Varying a nanobody against the archaeal protein Alba

The target was the DNA/RNA-binding protein Alba, or possibly one domain of it, from unclassified Candidatus Bathyarchaeota.

Target sequence: MTHPPPQTSRDFVVVGLKPVMNYVVACMTLFNAGIGQVMLRARGRHISKTVDTINMLRSVFLKDLVVDGIEIGTDKHMSPEGKELFVSTIEIRISNP

Starting nanobody: QWQLVESGGGLVQAGGSLRLSCTASGFLVSRYSMGWYRQTAGNEREWVAFIIPRGKLLYADSVKGRFTISRDNAKNTVYLQMNSLKPEDTAVYYCAAFILRIEDFSWGQGTPVTVSS

Folding the sequences together gives this model.
Amino acid sequence: MTHPPPQTSRDFVVVGLKPVMNYVVACMTLFNAGIGQVMLRARGRHISKTVDTINMLRSVFLKDLVVDGIEIGTDKHMSPEGKELFVSTIEIRISNP
Amino acid sequence: QWQLVESGGGLVQAGGSLRLSCTASGFLVSRYSMGWYRQTAGNEREWVAFIIPRGKLLYADSVKGRFTISRDNAKNTVYLQMNSLKPEDTAVYYCAAFILRIEDFSWGQGTPVTVSS
Repeated sequence: MTHPPPQTSRDFVVVGLKPVMNYVVACMTLFNAGIGQVMLRARGRHISKTVDTINMLRSVFLKDLVVDGIEIGTDKHMSPEGKELFVSTIEIRISNP
Repeated sequence: QWQLVESGGGLVQAGGSLRLSCTASGFLVSRYSMGWYRQTAGNEREWVAFIIPRGKLLYADSVKGRFTISRDNAKNTVYLQMNSLKPEDTAVYYCAAFILRIEDFSWGQGTPVTVSS
């Protein structure tokens, strides 16, 4: 191997197509590395999976998890046909005191 | 270049035991969350067990008490000890490493496990 994985200071978890447990482990890994607050970001159909991730974290793994804030929004995108499309967004901040 | 190589799969009778190994190259298993998923035909991969650096060992309810995840840092290897195996444990087992970015969640090629009744 010529390049190790980058050691990133990223404090976001972007929720997408992977299983819920991937995002649970991502959050737990960041907390265990000493990150005090983790932000989860998601768009459209991935919003519900973001909530699922937090619910699993809190109910199963991190009983004292705190939801520090929730911000909702909208992104604008252009379709391949040139139409304006809007997608809902969410950002949720969590901490493990 | 990061690589994960699973080994130790095979055919075993119900009630038996098997130890899966996952050897990493290009990174240290001690630095990353590592674990196992499994997949049966026609189904999505399901998580089995994870080990978090300096953190807890995590087990799915279906394997708790029967499976043990561990690591050997000197051999750069993660193990899954599977005891009291059931036919329902038949699957392809994948070693997984969580790299700090979510898109970098790496998989091995898989090791098949068949548990006969």

All structures and binding effects described here were computed, and it would take experiments to confirm them.

The first step put phenylalanine in place of Tyr32 in the nanobody's CDR1 loop (residues are numbered sequentially along each chain). The tyrosine only grazed the target's Pro5 and Gln7. The variant scored level with the start, which remained the best design so far. Phe32 made no lasting contact with Alba, suggesting that the missing hydroxyl had contributed little.

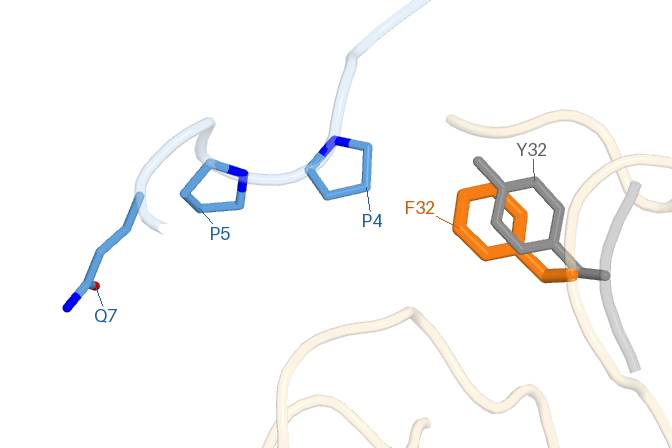
Phenylalanine in place of Tyr32 near target Pro4, Pro5 and Gln7, with the old side chain gray, the new one orange and target residues blue. In every panel, a dashed line is a polar contact in that particular model; the description keeps to bonds found in a majority of the models.

Next came arginine in place of Ser33, a CDR1 residue that hydrogen-bonded to Thr29 on a target helix. This was predicted to be severely damaging and was dropped. The complex could no longer be modelled reliably, perhaps because a long, charged side chain had no room where serine had sat close to the helix.

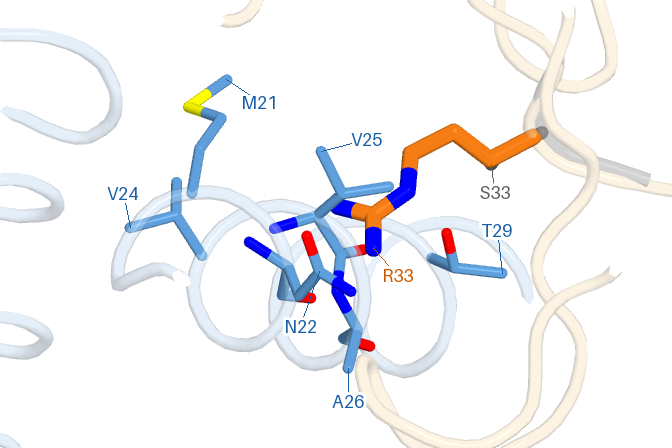
Arginine in place of Ser33, overlaid on the earlier pose, near target Asn22, Val25, Ala26 and Thr29.

In CDR3, phenylalanine was tried in place of Leu100, which rested against the target's Thr8. The substitution was predicted to be tolerated, without a gain, so leucine stayed. The ring leaned on the same threonine, and its extra surface apparently found nothing more to cover.

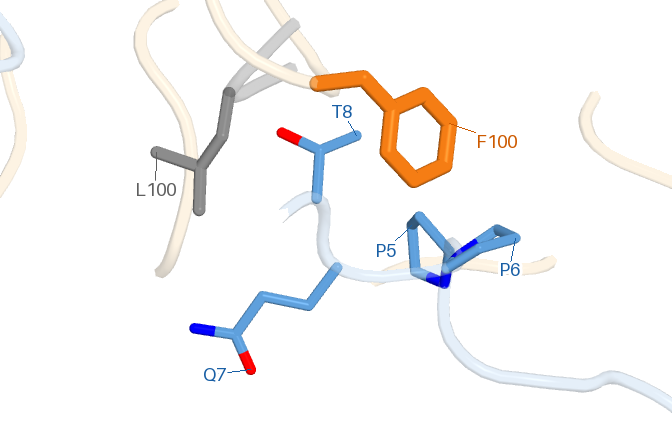
Phenylalanine in place of Leu100, beside target residues Pro5 to Thr8.

The fourth step placed asparagine in place of Arg101, a CDR3 residue lying against the target's Arg10, one positive charge beside another. It scored about the same as the start and was not kept. Asn101 hydrogen-bonded to the backbone of target Phe12 and Val14 and touched Phe12. Elsewhere, the binder's Ile52 and Trp107 gained contacts, while its Tyr37 lost a hydrogen bond to target Asn22 and its Trp2 and Phe98 lost some packing. These losses may have offset the new bonds and the relief of charge repulsion.

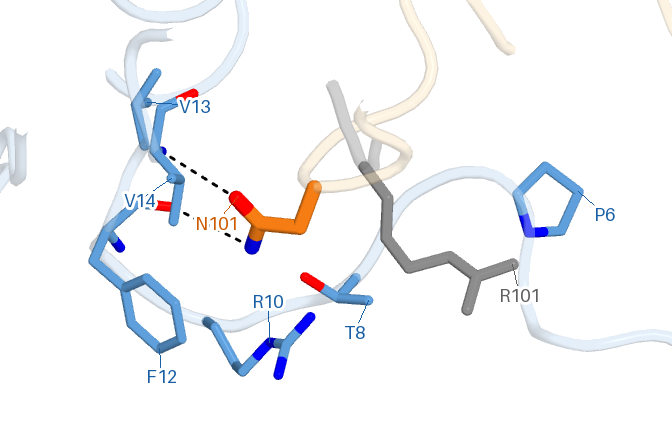
Asparagine in place of Arg101, with target Arg10, Phe12, Val13 and Val14.

Tryptophan then went in place of Ile102, a CDR3 residue that just brushed the target's Ala26. The variant ranked alongside the start, and isoleucine was retained. Trp102 lay against target Pro5 and Pro6, and the binder's Leu100 reached target Thr29. Aromatic rings often pair well with prolines, so the contacts alone did not explain the lack of benefit.

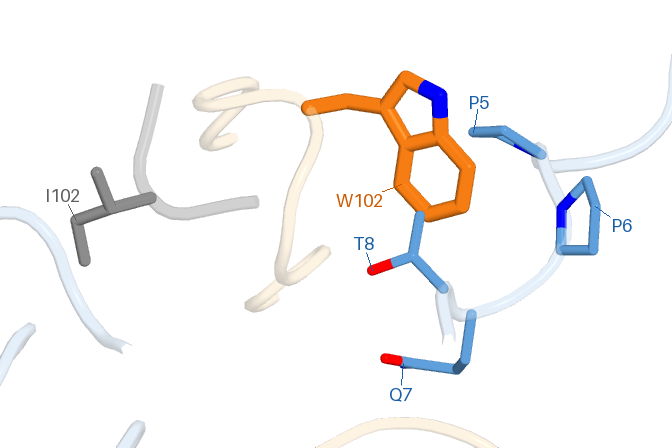
Tryptophan in place of Ile102 near target Pro5 to Thr8, with the old binder overlaid on the new pose.

The sixth step moved to CDR2, with isoleucine in place of Phe50, whose ring sat against the target's Val25. This scored below the start and was set aside. No dependable bound arrangement emerged. Since both side chains are hydrophobic, the flat shape or longer reach of phenylalanine probably mattered.

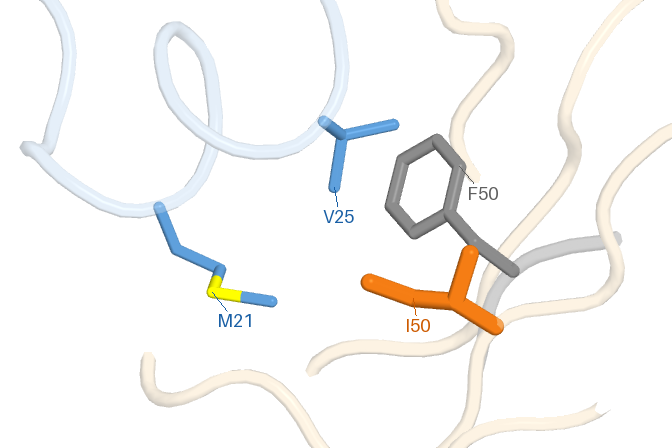
Isoleucine in place of Phe50, with target Met21 and Val25.

Tryptophan in place of Phe98 enlarged a CDR3 ring that covered the target's Ala26 and Thr29. It was predicted to be tolerated but no better, and was not carried forward. Trp98 met target Asn22 and Val25, about a turn earlier on the same helix, seemingly trading one patch for another of similar worth.

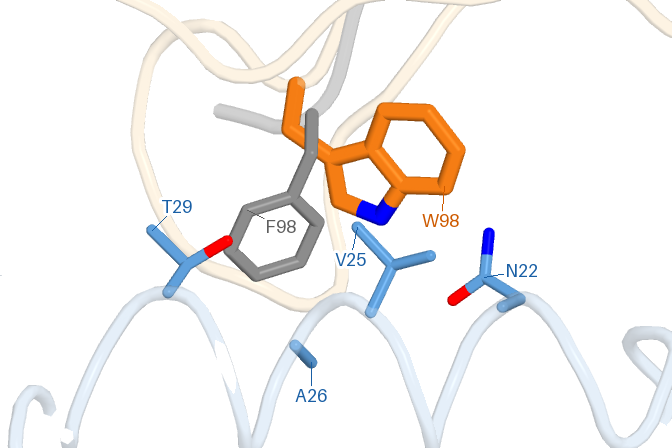
Tryptophan in place of Phe98, with target Asn22, Val25, Ala26 and Thr29.

Back in CDR1, threonine was put in place of Arg31, which had only a glancing contact with target Gln7. The result scored on a par with the start, so arginine remained. Thr31 had no persistent partner, and the binder's Phe98 slipped off target Thr29. Position 31 appeared too peripheral for this change of size and charge to count.

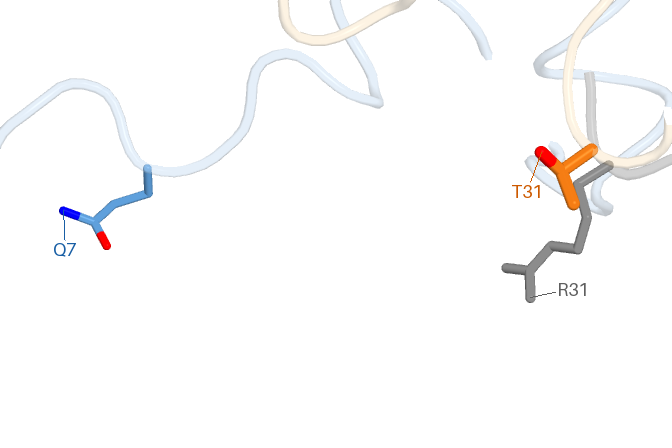
Threonine in place of Arg31, near target Gln7.

The ninth step introduced glutamine in place of Ile52, a CDR2 residue nestled against the target's Asn32. It scored far below the start and was discarded. There was no trustworthy model of the complex to inspect. One possibility is that a compact, nonpolar side chain supported the fit of CDR2, whereas a flexible amide had to shed water without finding good hydrogen bonds.

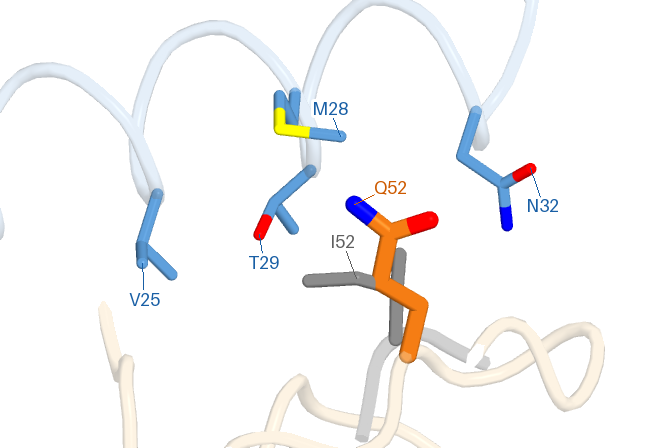
Glutamine in place of Ile52, overlaid on the earlier pose, with target Val25, Met28, Thr29 and Asn32.

Tyrosine in place of Leu100 revisited the binder's contact with target Thr8. Like phenylalanine, it was predicted to be tolerated, and again leucine stayed. Tyr100 left the threonine and only skimmed target Gln7, which suggested that the Thr8 contact carried little weight in this design.

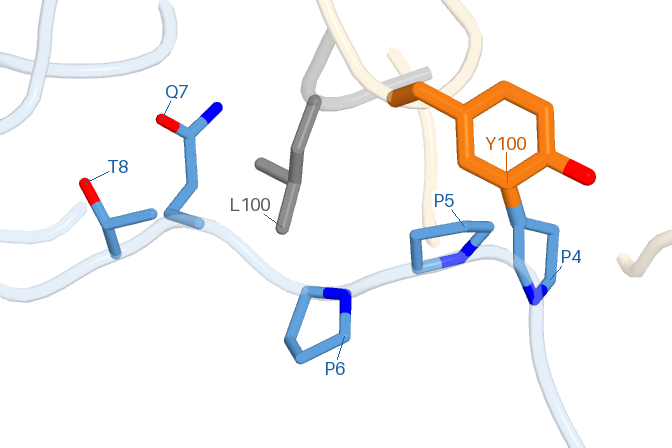
Tyrosine in place of Leu100, beside target residues Pro4 to Thr8.

The following step put lysine in place of Phe50, the binder's ring against target Val25. The substitution was predicted to be highly damaging and was rejected. The variant had no convincing placement on Alba. Burying a charge against valine would be costly, and that probably compounded the loss of the ring.

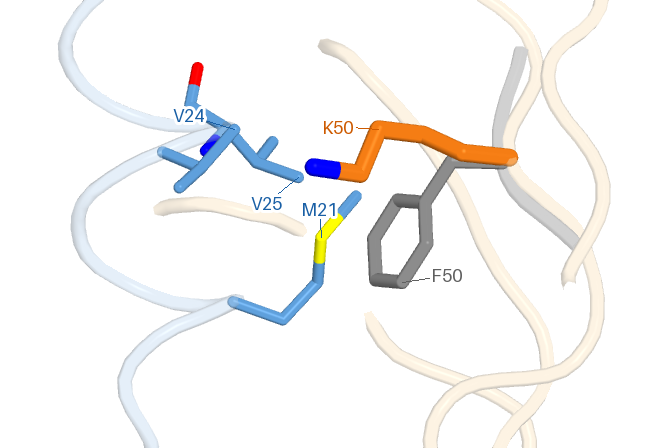
Lysine in place of Phe50, overlaid on the earlier pose, with target Met21, Val24 and Val25.

Tyrosine in place of Phe50 added just a hydroxyl to the ring that met target Val25. It scored far below the start, so phenylalanine was kept. Once more the binding geometry was uncertain. Taken with isoleucine and lysine, this pointed to a snug, nonpolar site that suited a flat ring but could not accommodate a polar tip.

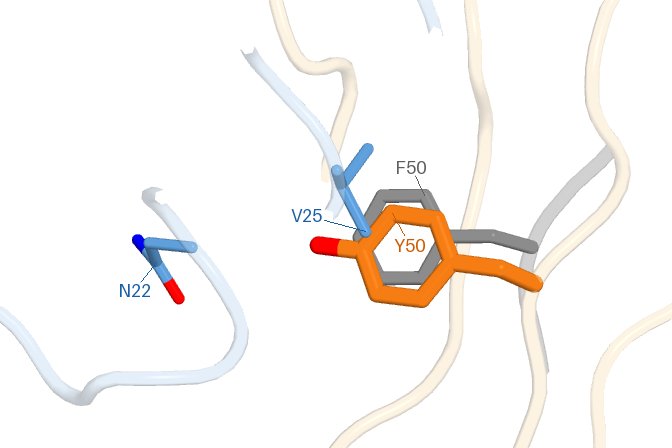
Tyrosine in place of Phe50, with target Asn22 and Val25.

Step thirteen tried threonine in place of Ser33, the binder's hydrogen-bond partner for target Thr29. The variant scored above the start and became the best design so far. Thr33 kept that bond and also pressed against target Val25, so its extra methyl probably filled a gap too small for arginine. Other contacts shifted as well: the binder's Ile52 reached target Met28, its Leu100 reached target Ala26, and its Glu103 backbone bonded to target Asn22. Meanwhile, the binder's Trp2 left target Pro4 and Pro5, and its Tyr37 lost the bond to Asn22.

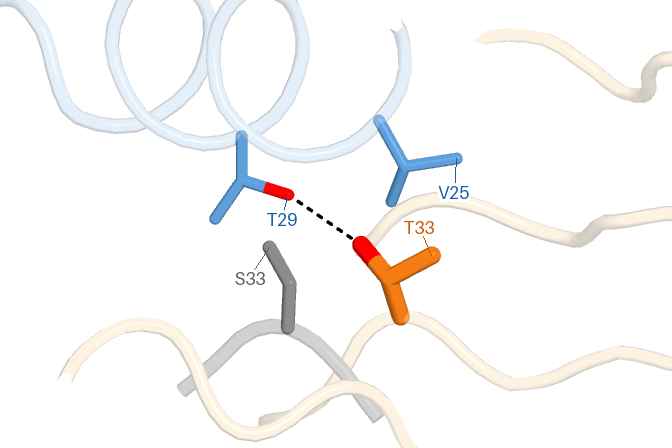
Threonine in place of Ser33, with target Val25 and Thr29.

On the Thr33 design, methionine went in place of Phe105, a CDR3 residue then touching the target's Asn22 and Val25. This was predicted to be damaging and was not adopted. Met105 reached Asn22 but not Val25. The binder's Leu100 came away from target Ala26 and Leu30, and its Ile102 exchanged a backbone bond to target Lys18 for packing on the helix, while its Tyr37 regained the bond to Asn22. A flexible chain may have braced the loop less well than a rigid ring.

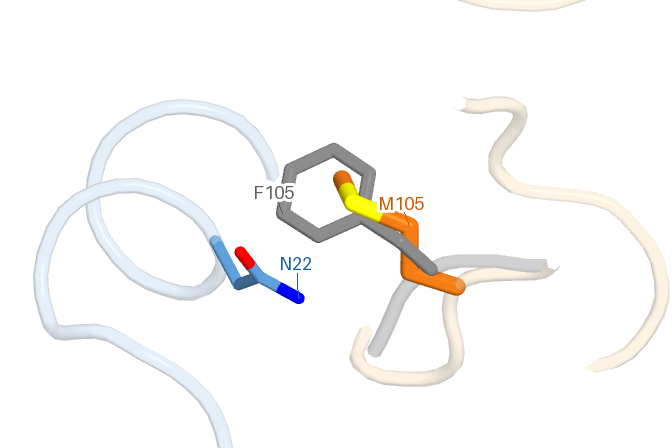
Methionine in place of Phe105 near target Asn22, with the old binder overlaid on the new pose.

Next was phenylalanine in place of Leu58, a CDR2 residue lying against the target's Met28 and Phe61. It was predicted to be advantageous and joined Thr33 in the best design so far. Phe58 kept the same partners, the binder's Trp47 reached target Val60, and its Arg54 gained a hydrogen bond to target Asn32. The binder's Thr33 lost its bond to Thr29, and its Ile52 drew away from target Met28 and Asn32. A broader ring plausibly suited the hydrophobic patch well enough to outweigh those losses.

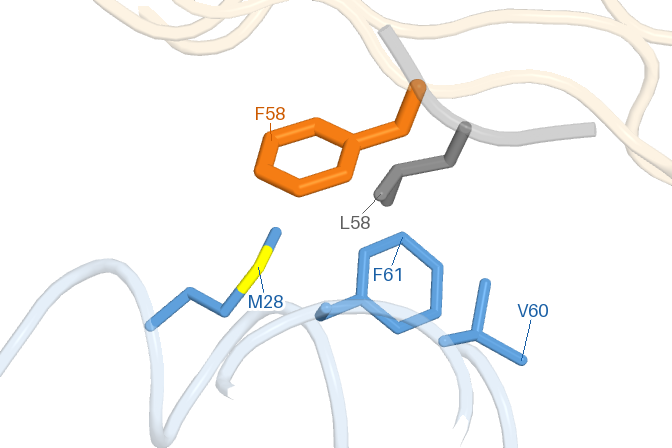
Phenylalanine in place of Leu58, with target Met28, Val60 and Phe61.

Step sixteen put glutamate in place of the binder's Arg101, which by now had no stable contact with Alba. The variant scored far above the best design so far and replaced it. Glu101 rested against target Pro4, the binder's Phe50 reached target Phe61, and its Leu100 met target Arg10. The binder's Arg54 gave up its newly gained bond, and its Phe105 left target Val25.

Glu101 formed no salt bridge itself, so its direct contact hardly explained so large an effect. Reversing the charge may have helped CDR3 settle near the positive Arg10. Neutral asparagine had brought no gain, hinting that the negative charge mattered, although that substitution was made on the starting design.

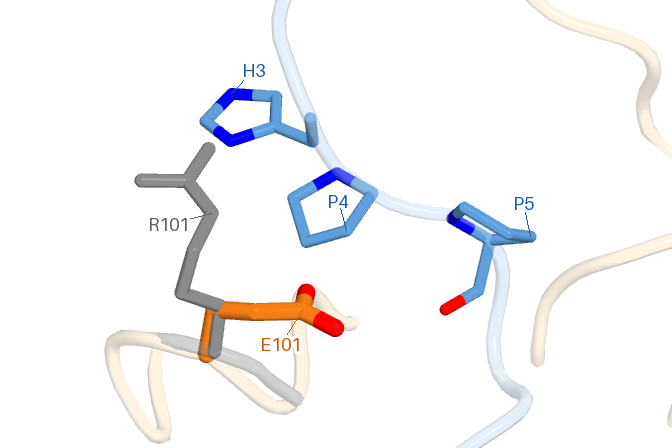
Glutamate in place of Arg101, with target His3, Pro4 and Pro5.

With Thr33, Phe58 and Glu101 carried forward, leucine was tried in place of Arg54. This CDR2 arginine touched the target's Asn32 and hydrogen-bonded to its backbone. The variant scored about even with the best design so far, which stood. Leu54 held no regular contact with the target, so the arginine's bond was probably worth little, as is common where water can compete.

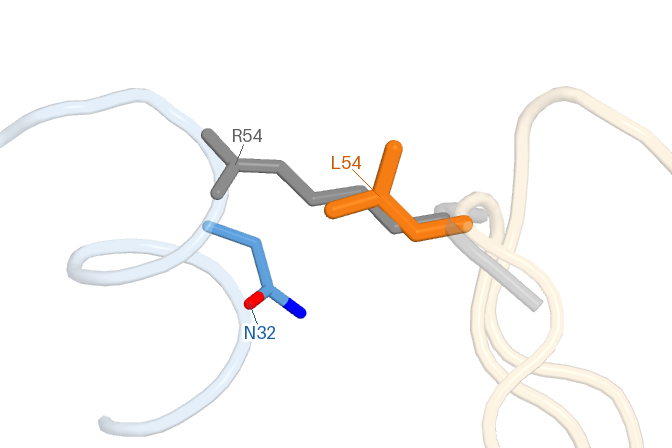
Leucine in place of Arg54, near target Asn32.

Isoleucine then went in place of the binder's Phe105, which still lay against target Asn22. This was predicted to be severely damaging, and the ring stayed. The variant could not be positioned on Alba with any certainty. As with methionine, hydrophobic character alone seemed insufficient, and a short, branched side chain may have been a poor support for the loop.

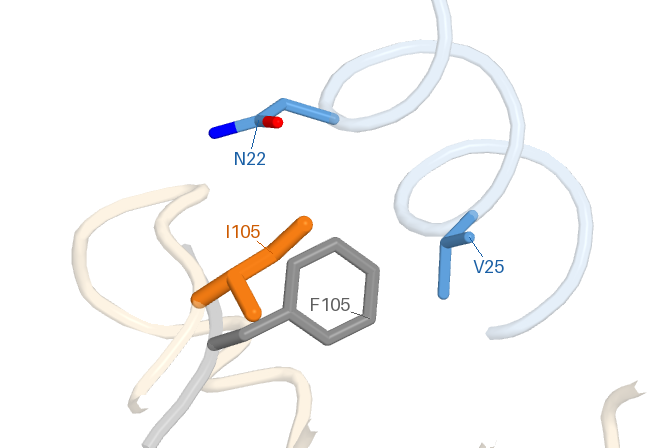
Isoleucine in place of Phe105, with target Asn22 and Val25.

Glutamine in place of Arg54 returned to the binder residue that bonded to the backbone of target Asn32. It was predicted to be tolerated, with no advantage, and was not kept. Gln54 still touched Asn32 but lacked the bond, while the binder's Ile52 regained target Met28 and its Leu100 left target Arg10. The hydrogen bond again looked dispensable.

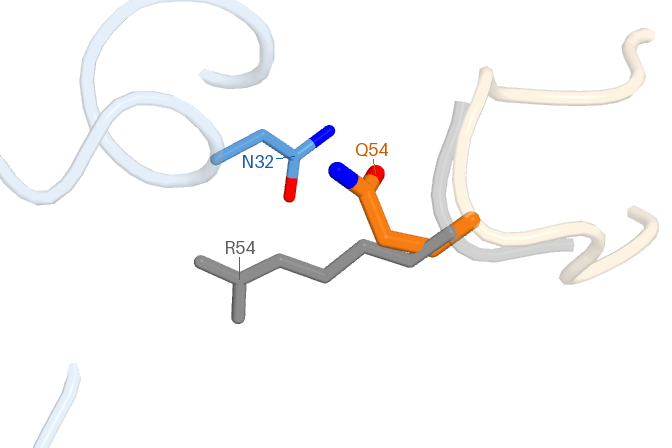
Glutamine in place of Arg54, near target Asn32.

The best design overall carried threonine in place of Ser33, phenylalanine in place of Leu58 and glutamate in place of Arg101. It scored far above the start, and its interface was modelled with confidence.

Final nanobody: QWQLVESGGGLVQAGGSLRLSCTASGFLVSRYTMGWYRQTAGNEREWVAFIIPRGKLFYADSVKGRFTISRDNAKNTVYLQMNSLKPEDTAVYYCAAFILEIEDFSWGQGTPVTVSS

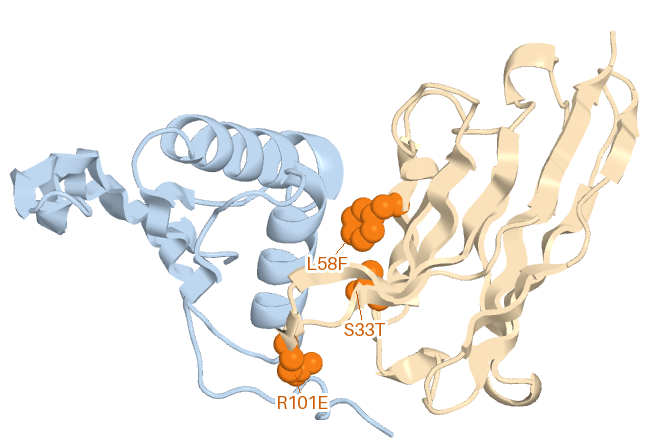
The whole final complex, with the target pale blue, the binder pale orange and its Thr33, Phe58 and Glu101 side chains as orange spheres.

The predictions favored a binder that covered Alba's hydrophobic helical surface, around Met21, Val25, Val60 and Phe61, with closely fitting aromatic rings. The binder's Trp47, Phe50 and Phe58 did this, with its Phe98 and Phe105 continuing the cover toward target Asn22 and Ala26. Phenylalanine beat every alternative tried at binder positions 50 and 105 and improved on leucine at 58, while 98 also accepted tryptophan. Position 33 did best with a small threonine against target Val25, and 52 preferred nonpolar isoleucine to glutamine.

Near the target's N-terminal loop, the predictions favored an acidic CDR3, with glutamate at 101. In the final model, the binder's Glu103 formed a salt bridge with target Arg10, its Asp104 bonded to target Asn22, and the CDR3 backbone bonded to target Arg10, Lys18 and Asn22. The substitutions tried at binder positions 31, 32, 54, 100 and 102 made little difference. The changes to avoid, by these predictions, were a bulky charged residue at 33, polar groups at 50 or 52, and the loss of the ring at 50 or 105.